# Reshaping a nanobody against an MmcQ/YjbR family protein

The target, an MmcQ/YjbR family DNA-binding protein from Gemmatimonadota: MSAADLPADAGPPADRNALDRVRAICLSLPEAFEQAAWGEPTFRVRKKIFAMHASAGTHHGRGRDGLWCAAPVGVQQMLVRARPDAYFIPPYVGVKGWIGIHIDAVDDAELRGLIIQSYCRIAPRKLQALVED

The starting nanobody: QVQLVESGGGLVQAGGSLRLSCAASGSISRLRLMGWYRQAPGKQRELVAAILSFLPPFYADSVKGRFTISRDNAKNTVYLQMNSLKPGDTAVYYCNLVQGDRDSDNIYWGQGTQVTVSS

Predicted structure:
């Protein structure tokens, strides 16, 4: 039985190395790099943040590792309404329409899609063209 | 500058099916939200289904299990397969496209196509 067969609320295996899942996706993107801000990893292209990690042990993590990503107009409300177990309104950037993701509640395909969408909102068009799929 | 061309509406008996299509042309971004809204007489326009690049589709609760949105990225086209139609699904259905960056999203609407479900 693979991890993809387990329910999102099944427990601890989903919490192992959430940051490594995020790093694998974020750092595969053109010119992406990691830089810490306020003690948390952030992921950037051309100096702009396209993803911000929030550790489970922090006030903003709510006991679960989170990732904050930019999103197009309307997407934040849609995702939070549809899957409140996986999505939330993050602090500070939530008023700008960013989406918070409980990393343990989404598989790698969904996580990748959210990260690529954020990257493509932030990155110059030339770099966006290099992103596959 | 984007143009949206809708097709597939019509009159159908309750329990029947229709398939709507929306083709987008012009300056289409890889990152885009496409979807269907509907508006019945006297009601506000409501989201029915939407698909964002790279993410699974979203559905309104009232249509889950009956409607399926899909896309053909090569043609910049989305489809709405509507099964088990009910008289309450009667509305004008509008195609919608949102694209651009965070500070400059552009919103486009189709002209609408009438769906009428008779009892």
């Amino acid at each position: 039985m693979s991890a993809a067969d387990l329910p999102a609320d099944a427990g601890p295996p989903a919490d192992r190395n959430a940051l490594d899942r995020v790093r694998a996706i974020c750092l595969s993107l053109p010119e992406a790099f990691e830089q810490a801000a306020w003690g948390e990893p952030t992921f950037r292209v051309r100096k702009k943040i396209f993803a911000m990690h929030a550790s489970a042990g922090t006030h903003h993590g709510r006991g679960r590792d989170g990732l904050w990503c930019a999103a197009p107009v309307g997407v934040q409300q849609m995702l939070v309404r549809a899957r409140p177990d996986a999505y939330f309104i993050p602090p500070y950037v939530g008023v700008k329409g960013w989406i918070g993701i409980h990393i343990d509640a989404v598989d790698d395909a969904e996580l990748r899609g959210l990260i690529i969408q954020s990257y493509c909102r932030i990155a110059p068009r030339k770099l966006q063209a290099l992103v596959e799929d | 500058q984007v143009q949206l061309v809708e097709s597939g509406g019509g009159l159908v008996q309750a329990g029947g099916s229709l398939r709507l299509s929306c083709a987008a042309s012009g300056s289409i971004s890889r990152l885009r939200l496409m979807g269907w809204y509907r508006q019945a007489p006297g009601k506000q326009r409501e989201l029915v289904a939407a698909i964002l690049s790279f993410l699974p589709p979203f559905y309104a609760d009232s249509v889950k299990g009956r409607f399926t949105i899909s896309r053909d990225n090569a043609k910049n086209t989305v489809y709405l397969q509507m099964n088990s139609l009910k008289p309450g699904d009667t509305a004008v259905y509008y195609c919608n496209l949102v694209q651009g960056d965070r500070d400059s999203d552009n919103i486009y609407w189709g002209q609408g196509t009438q769906v009428t479900v008779s009892s």

The target site includes a hydrophobic patch (loop residues P72 and V73, helical V75, M78, L79 and A82) and a helical stretch carrying G113, L114, Q117 and R121, followed by R125 and Q128. All structures and binding effects here are computed, so treat them as plausible but unmeasured. Numbering is sequential along each chain, and swaps are always in the binder.

## CDR1, CDR2 and the target helices

The first design is L31->I + F58->V. L31 rests against target Q117, C120 and R121, and F58 against target M78 and A82. The complex is predicted to be far tighter, so this becomes the running best.

The pose shifts: I31 has no stable contact, V58 only grazes the patch, and binder R32 reaches target P72. The new seating may explain the gain, but neither swap can be credited alone.

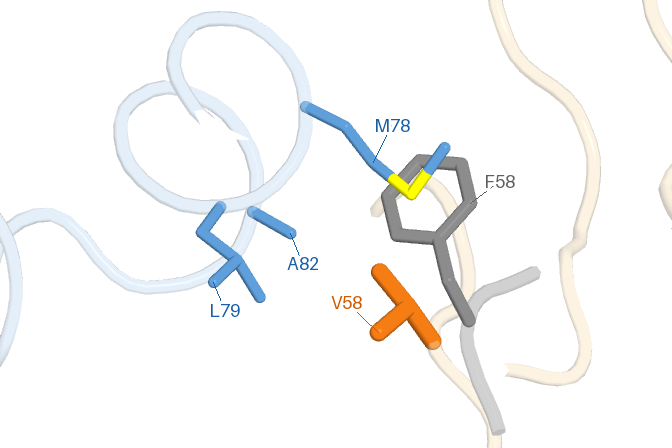
F58->V beside target M78, L79 and A82, with the old side chain gray, the new one orange and the target blue. The close-ups each come from a single predicted structure, whose polar contacts are dashed; the discussion ignores those that don't recur across predictions.

In R30->H + L55->K, the outgoing R30 hydrogen-bonds to target Q128, while L55 lies against target L79, E110 and L114. Predicted affinity sinks far below the running best. No reliable pose emerges, though putting a charged lysine between target leucines is a plausible cost.

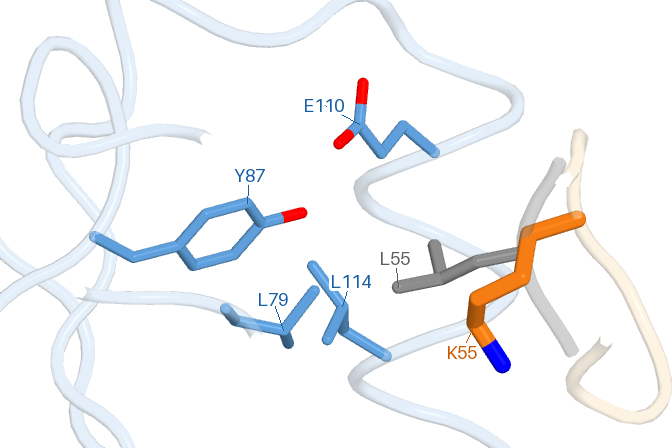
L55->K, overlaid on the earlier pose, near target L79, E110 and L114.

## The hydrophobic patch and CDR3

L33->N + V98->I replaces a leucine touching target M78 and a valine skimming target P72 and V73. For predicted binding, the pair is harmful. N33 hydrogen-bonds to target Q117 and I98 meets target G74 and V75, but these gains may not repay the lost leucine packing or binder R32's departure from target P72.

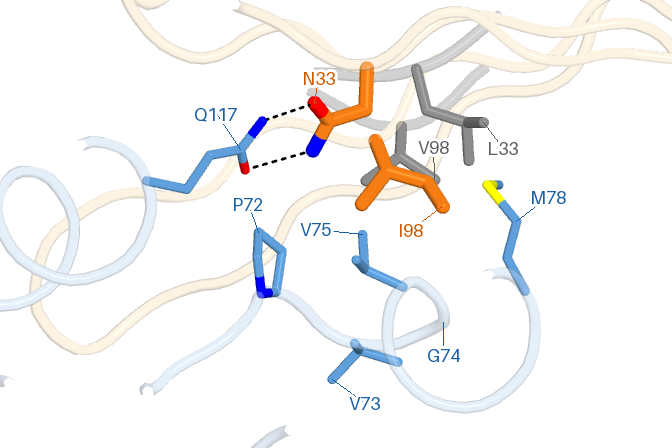
V98->I and L33->N among target V73, G74, V75, M78 and Q117.

Next is R102->Y + D105->Y. R102 hydrogen-bonds to target R121 and A123, while D105 bonds to the target V73 backbone and forms a salt bridge with target R121. Here's the takeaway: predicted binding deteriorates sharply. There is no trustworthy pose to inspect, but tyrosine cannot replace aspartate's charge pairing, which may be part of the trouble.

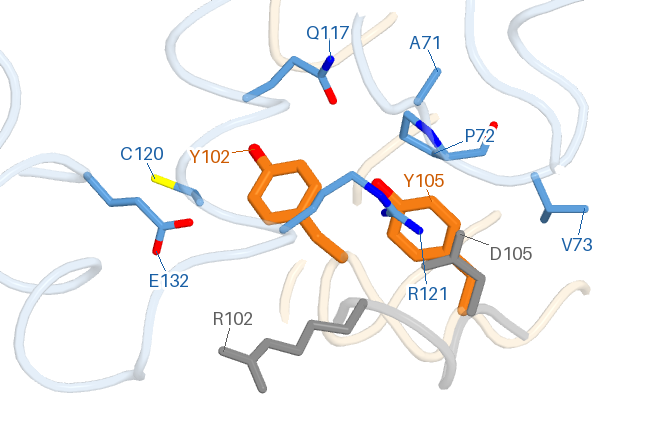
R102->Y and D105->Y, overlaid on the earlier pose, near target P72, V73 and R121.

L33->S + L52->W changes the leucines covering target M78 and V75, respectively. According to the structural model, it greatly decreases binding. W52 touches both those residues, but S33 holds no steady contact, and binder R102 loses a backbone hydrogen bond to target R121. Lost packing at 33, excess bulk at 52, or both could be responsible.

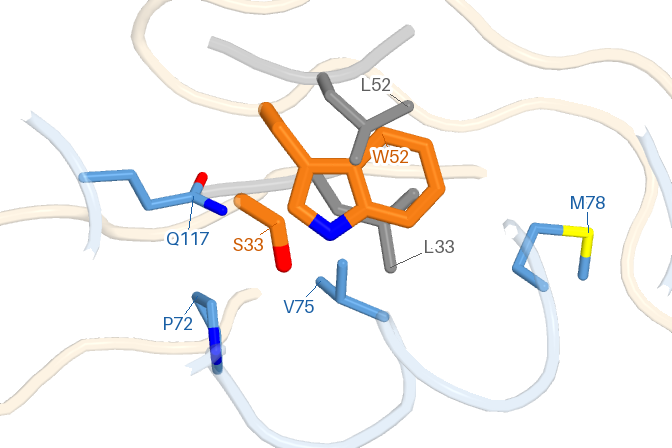
L52->W and L33->S around target V75, M78 and Q117.

L52->P alone alters that same contact with target V75. Should the binder carry it, affinity is expected to rise, and it joins the running best.

P52 only brushes target V75 and Q117, and binder R102 again loses that backbone bond, so contacts don't explain the gain. Proline restricts the backbone and might hold CDR2 in a useful shape.

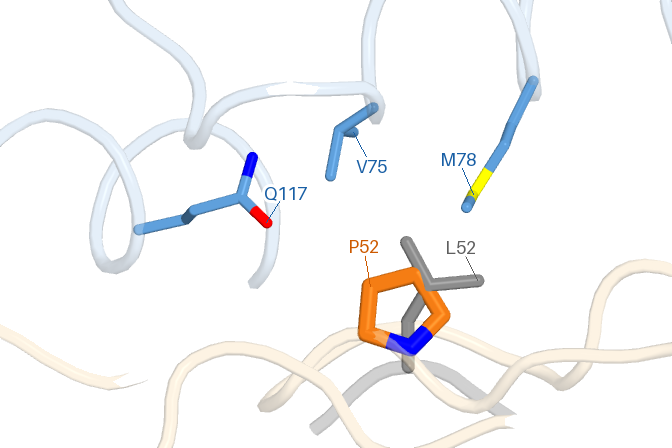
L52->P beside target V75, M78 and Q117.

## CDR2 around target G113

L55->Q + V58->A + I107->Y changes three nonpolar contacts: L55 with target G113 and L114, V58 with target M78, and I107 with target V73. The modelled complex is far weaker than the running best. No dependable pose results. A polar residue at 55 is again a suspect, though the other swaps could contribute.

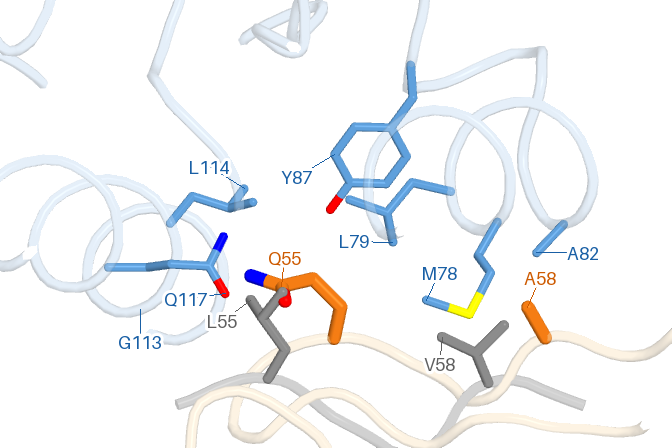
L55->Q and V58->A near target M78, L79, G113 and L114.

In S53->Y + F54->T + I107->L, S53 starts out grazing target Q117, F54 spans target G113, I116, Q117 and D133, and I107 meets target V73. Computed affinity drops below the running best.

T54 hydrogen-bonds to the target G113 backbone but covers less helix, Y53 skims target D133, and L107 has no lasting contact. Glycine leaves room for a ring to lie against a helix, so losing the ring probably hurts.

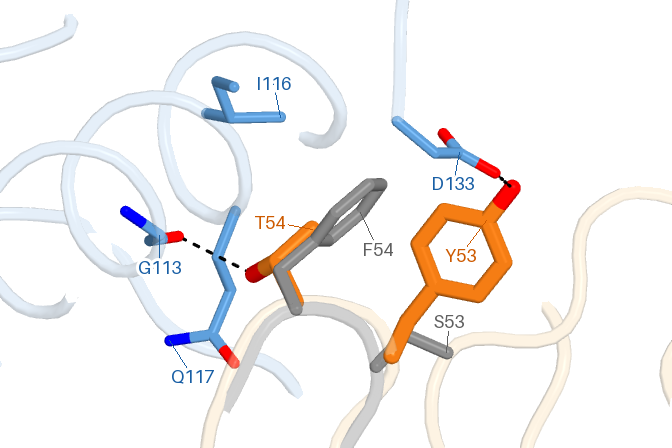
F54->T and S53->Y by target G113, I116, Q117 and D133.

## Around target R121 and V73

R32->E + R102->S removes two arginines. R32 touches target P72 near the like-charged target R121. R102 sits near target K48, bonds to the target I122 backbone and leans on target A123 and P124. The pair is very harmful to predicted binding.

E32 keeps the proline contact and gains a salt bridge to target R121, while S102 scarcely reaches target R125. The lost contacts at 102 offer one explanation, but the swaps aren't separated here.

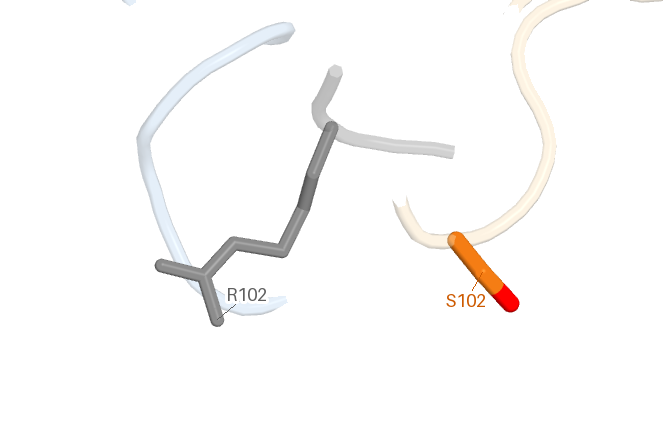
R102->S, with the old binder overlaid on the new pose and no target residue close enough to draw.

R102->G + I107->L removes that same arginine at 102 and reshapes the side chain on target V73. The upshot is that modelled binding holds about steady. G102 just grazes target R125, and L107 target V73. Binder R102 therefore looks dispensable, which shifts suspicion for the previous result onto R32->E, despite its salt bridge.

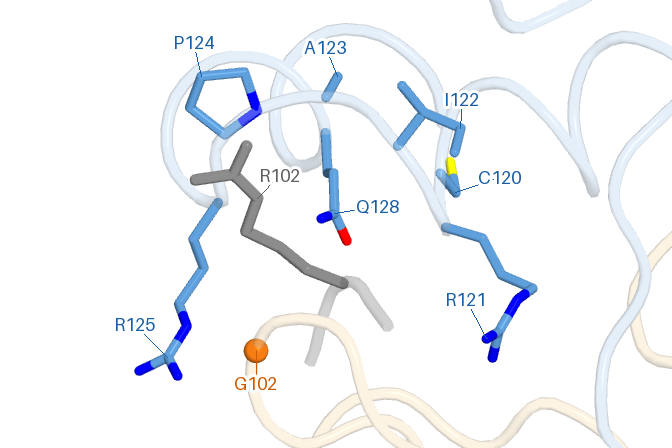
R102->G near target R121, I122, A123, P124 and R125.

I107->V alone shortens the side chain resting on target V73. The structural model has binding essentially unaffected, and the running best stays. V107 makes only glancing contact, suggesting that this packing contributes little.

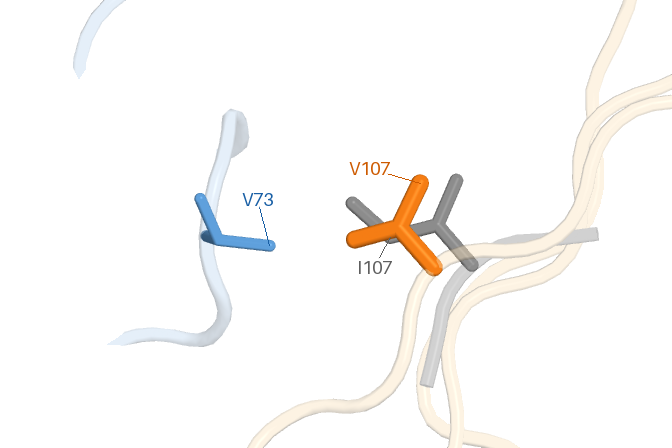
I107->V beside target V73.

F54->Y + R102->D + I107->V combines that trim with swaps of the ring over target G113 and the arginine near target K48. With these swaps, affinity is expected to rise, and all three enter the running best.

Y54 still covers target G113, I116 and Q117. D102 only brushes target R121, while binder D101 gains a backbone hydrogen bond to target Q128. An acid may suit this basic neighborhood better than arginine. Since I107->V was neutral alone, the gain probably comes from 54, 102 or both.

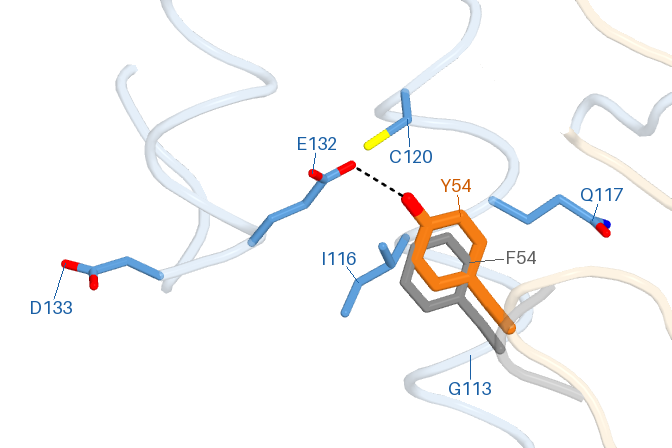
F54->Y against target G113, I116, Q117 and D133.

## Across the three binder loops

In L33->Y + Y54->W + D101->V, the outgoing L33 touches target M78, Y54 covers the helix at target G113, and D101 forms a salt bridge with target R125. The complex is predicted to be about as tight as the running best, which is retained.

The pose shifts. Y33 bonds to the target V73 backbone and covers target V75 and M78, while W54 reaches target P72 and V75. Binder D102 takes over the salt bridge, perhaps offsetting the charge lost at 101.

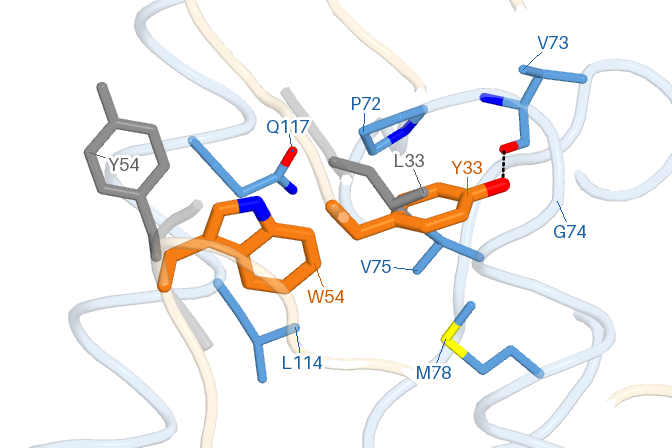
Y54->W and L33->Y among target P72, V73, V75, M78 and Q117.

R32->L + L55->Y replaces an arginine lying against target P72 and R121 and a leucine against target L79, G113 and L114. Predicted affinity falls far below the running best.

L32 keeps only target P72, Y55 trades target G113 for Q117, and binder D101 loses its salt bridge and backbone bond. Tyrosine may be too bulky here, or the arginine may help seat the loops.

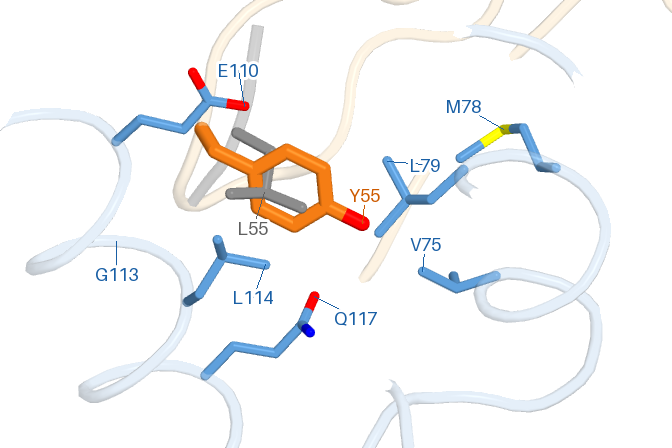
L55->Y near target L79, G113, L114 and Q117.

R32->N + D102->R changes that same arginine and the aspartate grazing target R121. For computed binding, this is very damaging.

N32 has no persistent contact. R102 makes a backbone bond with target R121 but brings positive charge back near target K48. Both that repulsion and the lost packing at 32 plausibly contribute.

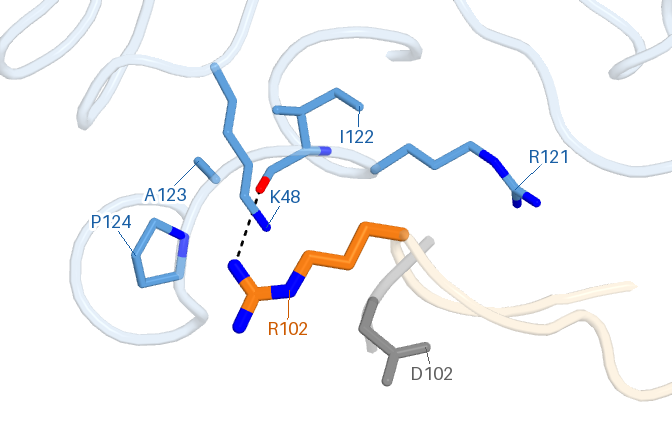
D102->R near target K48, R121 and I122.

Y54->N + L55->Y + S104->N alters both CDR2 residues covering target G113, plus a serine skimming target R121. The bottom line is that predicted binding deteriorates badly. Without a credible pose the cause is uncertain, but losing the ring at 54 and the leucine at 55 echoes earlier setbacks.

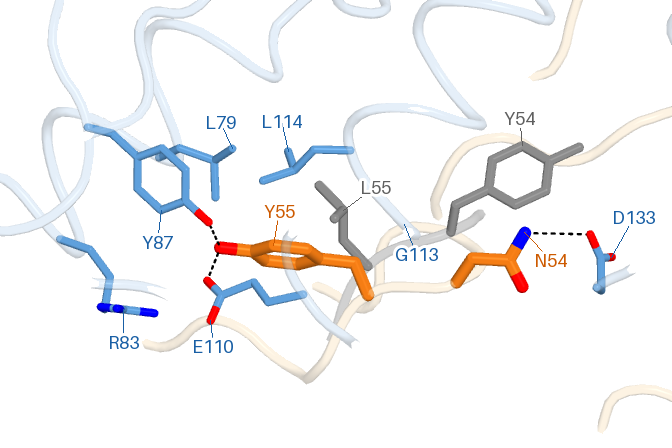
L55->Y and Y54->N around target L79, E110, G113 and L114.

In R32->Y + L33->I + D103->G, R32 initially touches target P72 and R121, L33 touches target M78, and D103 holds target R121 through backbone hydrogen bonds and a salt bridge. According to the structural model, binding decreases greatly.

I33 covers target V75 and M78, but Y32 finds no steady partner and G103 hardly touches target R121. Loosening the grip on that arginine is a likely cause, and glycine may also make CDR3 floppier.

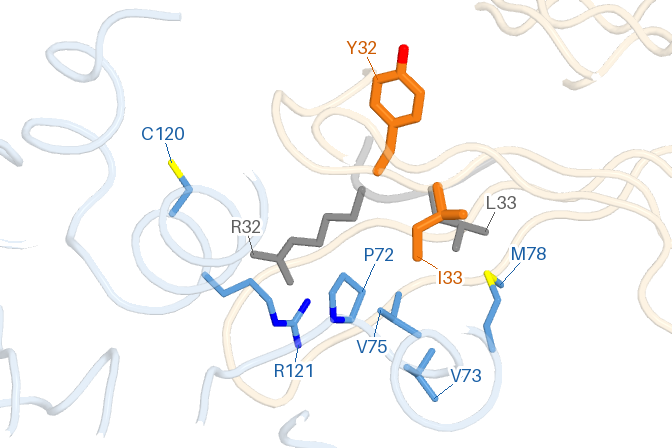
L33->I and R32->Y near target P72, V75, M78 and R121.

## What this target wants

The best design overall carries L31->I + L52->P + F54->Y + F58->V + R102->D + I107->V and is predicted to bind far better than the start: QVQLVESGGGLVQAGGSLRLSCAASGSISRIRLMGWYRQAPGKQRELVAAIPSYLPPVYADSVKGRFTISRDNAKNTVYLQMNSLKPGDTAVYYCNLVQGDDDSDNVYWGQGTQVTVSS

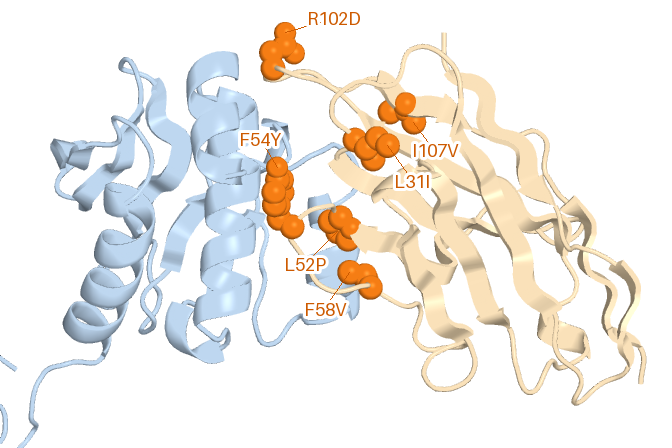
The final complex, with the target pale blue, the binder pale orange and side chains changed from the start as orange spheres.

The predictions favor nonpolar cover for the target's hydrophobic patch: binder L33, L47 and A50 on target M78, binder P52 on target V75, and binder V98 on target V73. Over target G113, they favor an aromatic ring at binder 54 and leucine at 55. Binder I31 and V58 are favored as a pair, despite little direct contact.

Against the basic stretch, they favor an acidic CDR3, with binder D103 and D105 pairing with target R121 and binder D101 with target R125. Binder R32 looks worth keeping despite its charge, since every design replacing it fares far worse, although each also carries other swaps. Binder 107 tolerates valine as well as isoleucine.

With the same caution about combined swaps, the predictions argue against small polar residues at binder 33 or 54, lysine, glutamine or tyrosine at 55, and removing the acids at 103 or 105. A new hydrogen bond or salt bridge does not by itself ensure better predicted binding.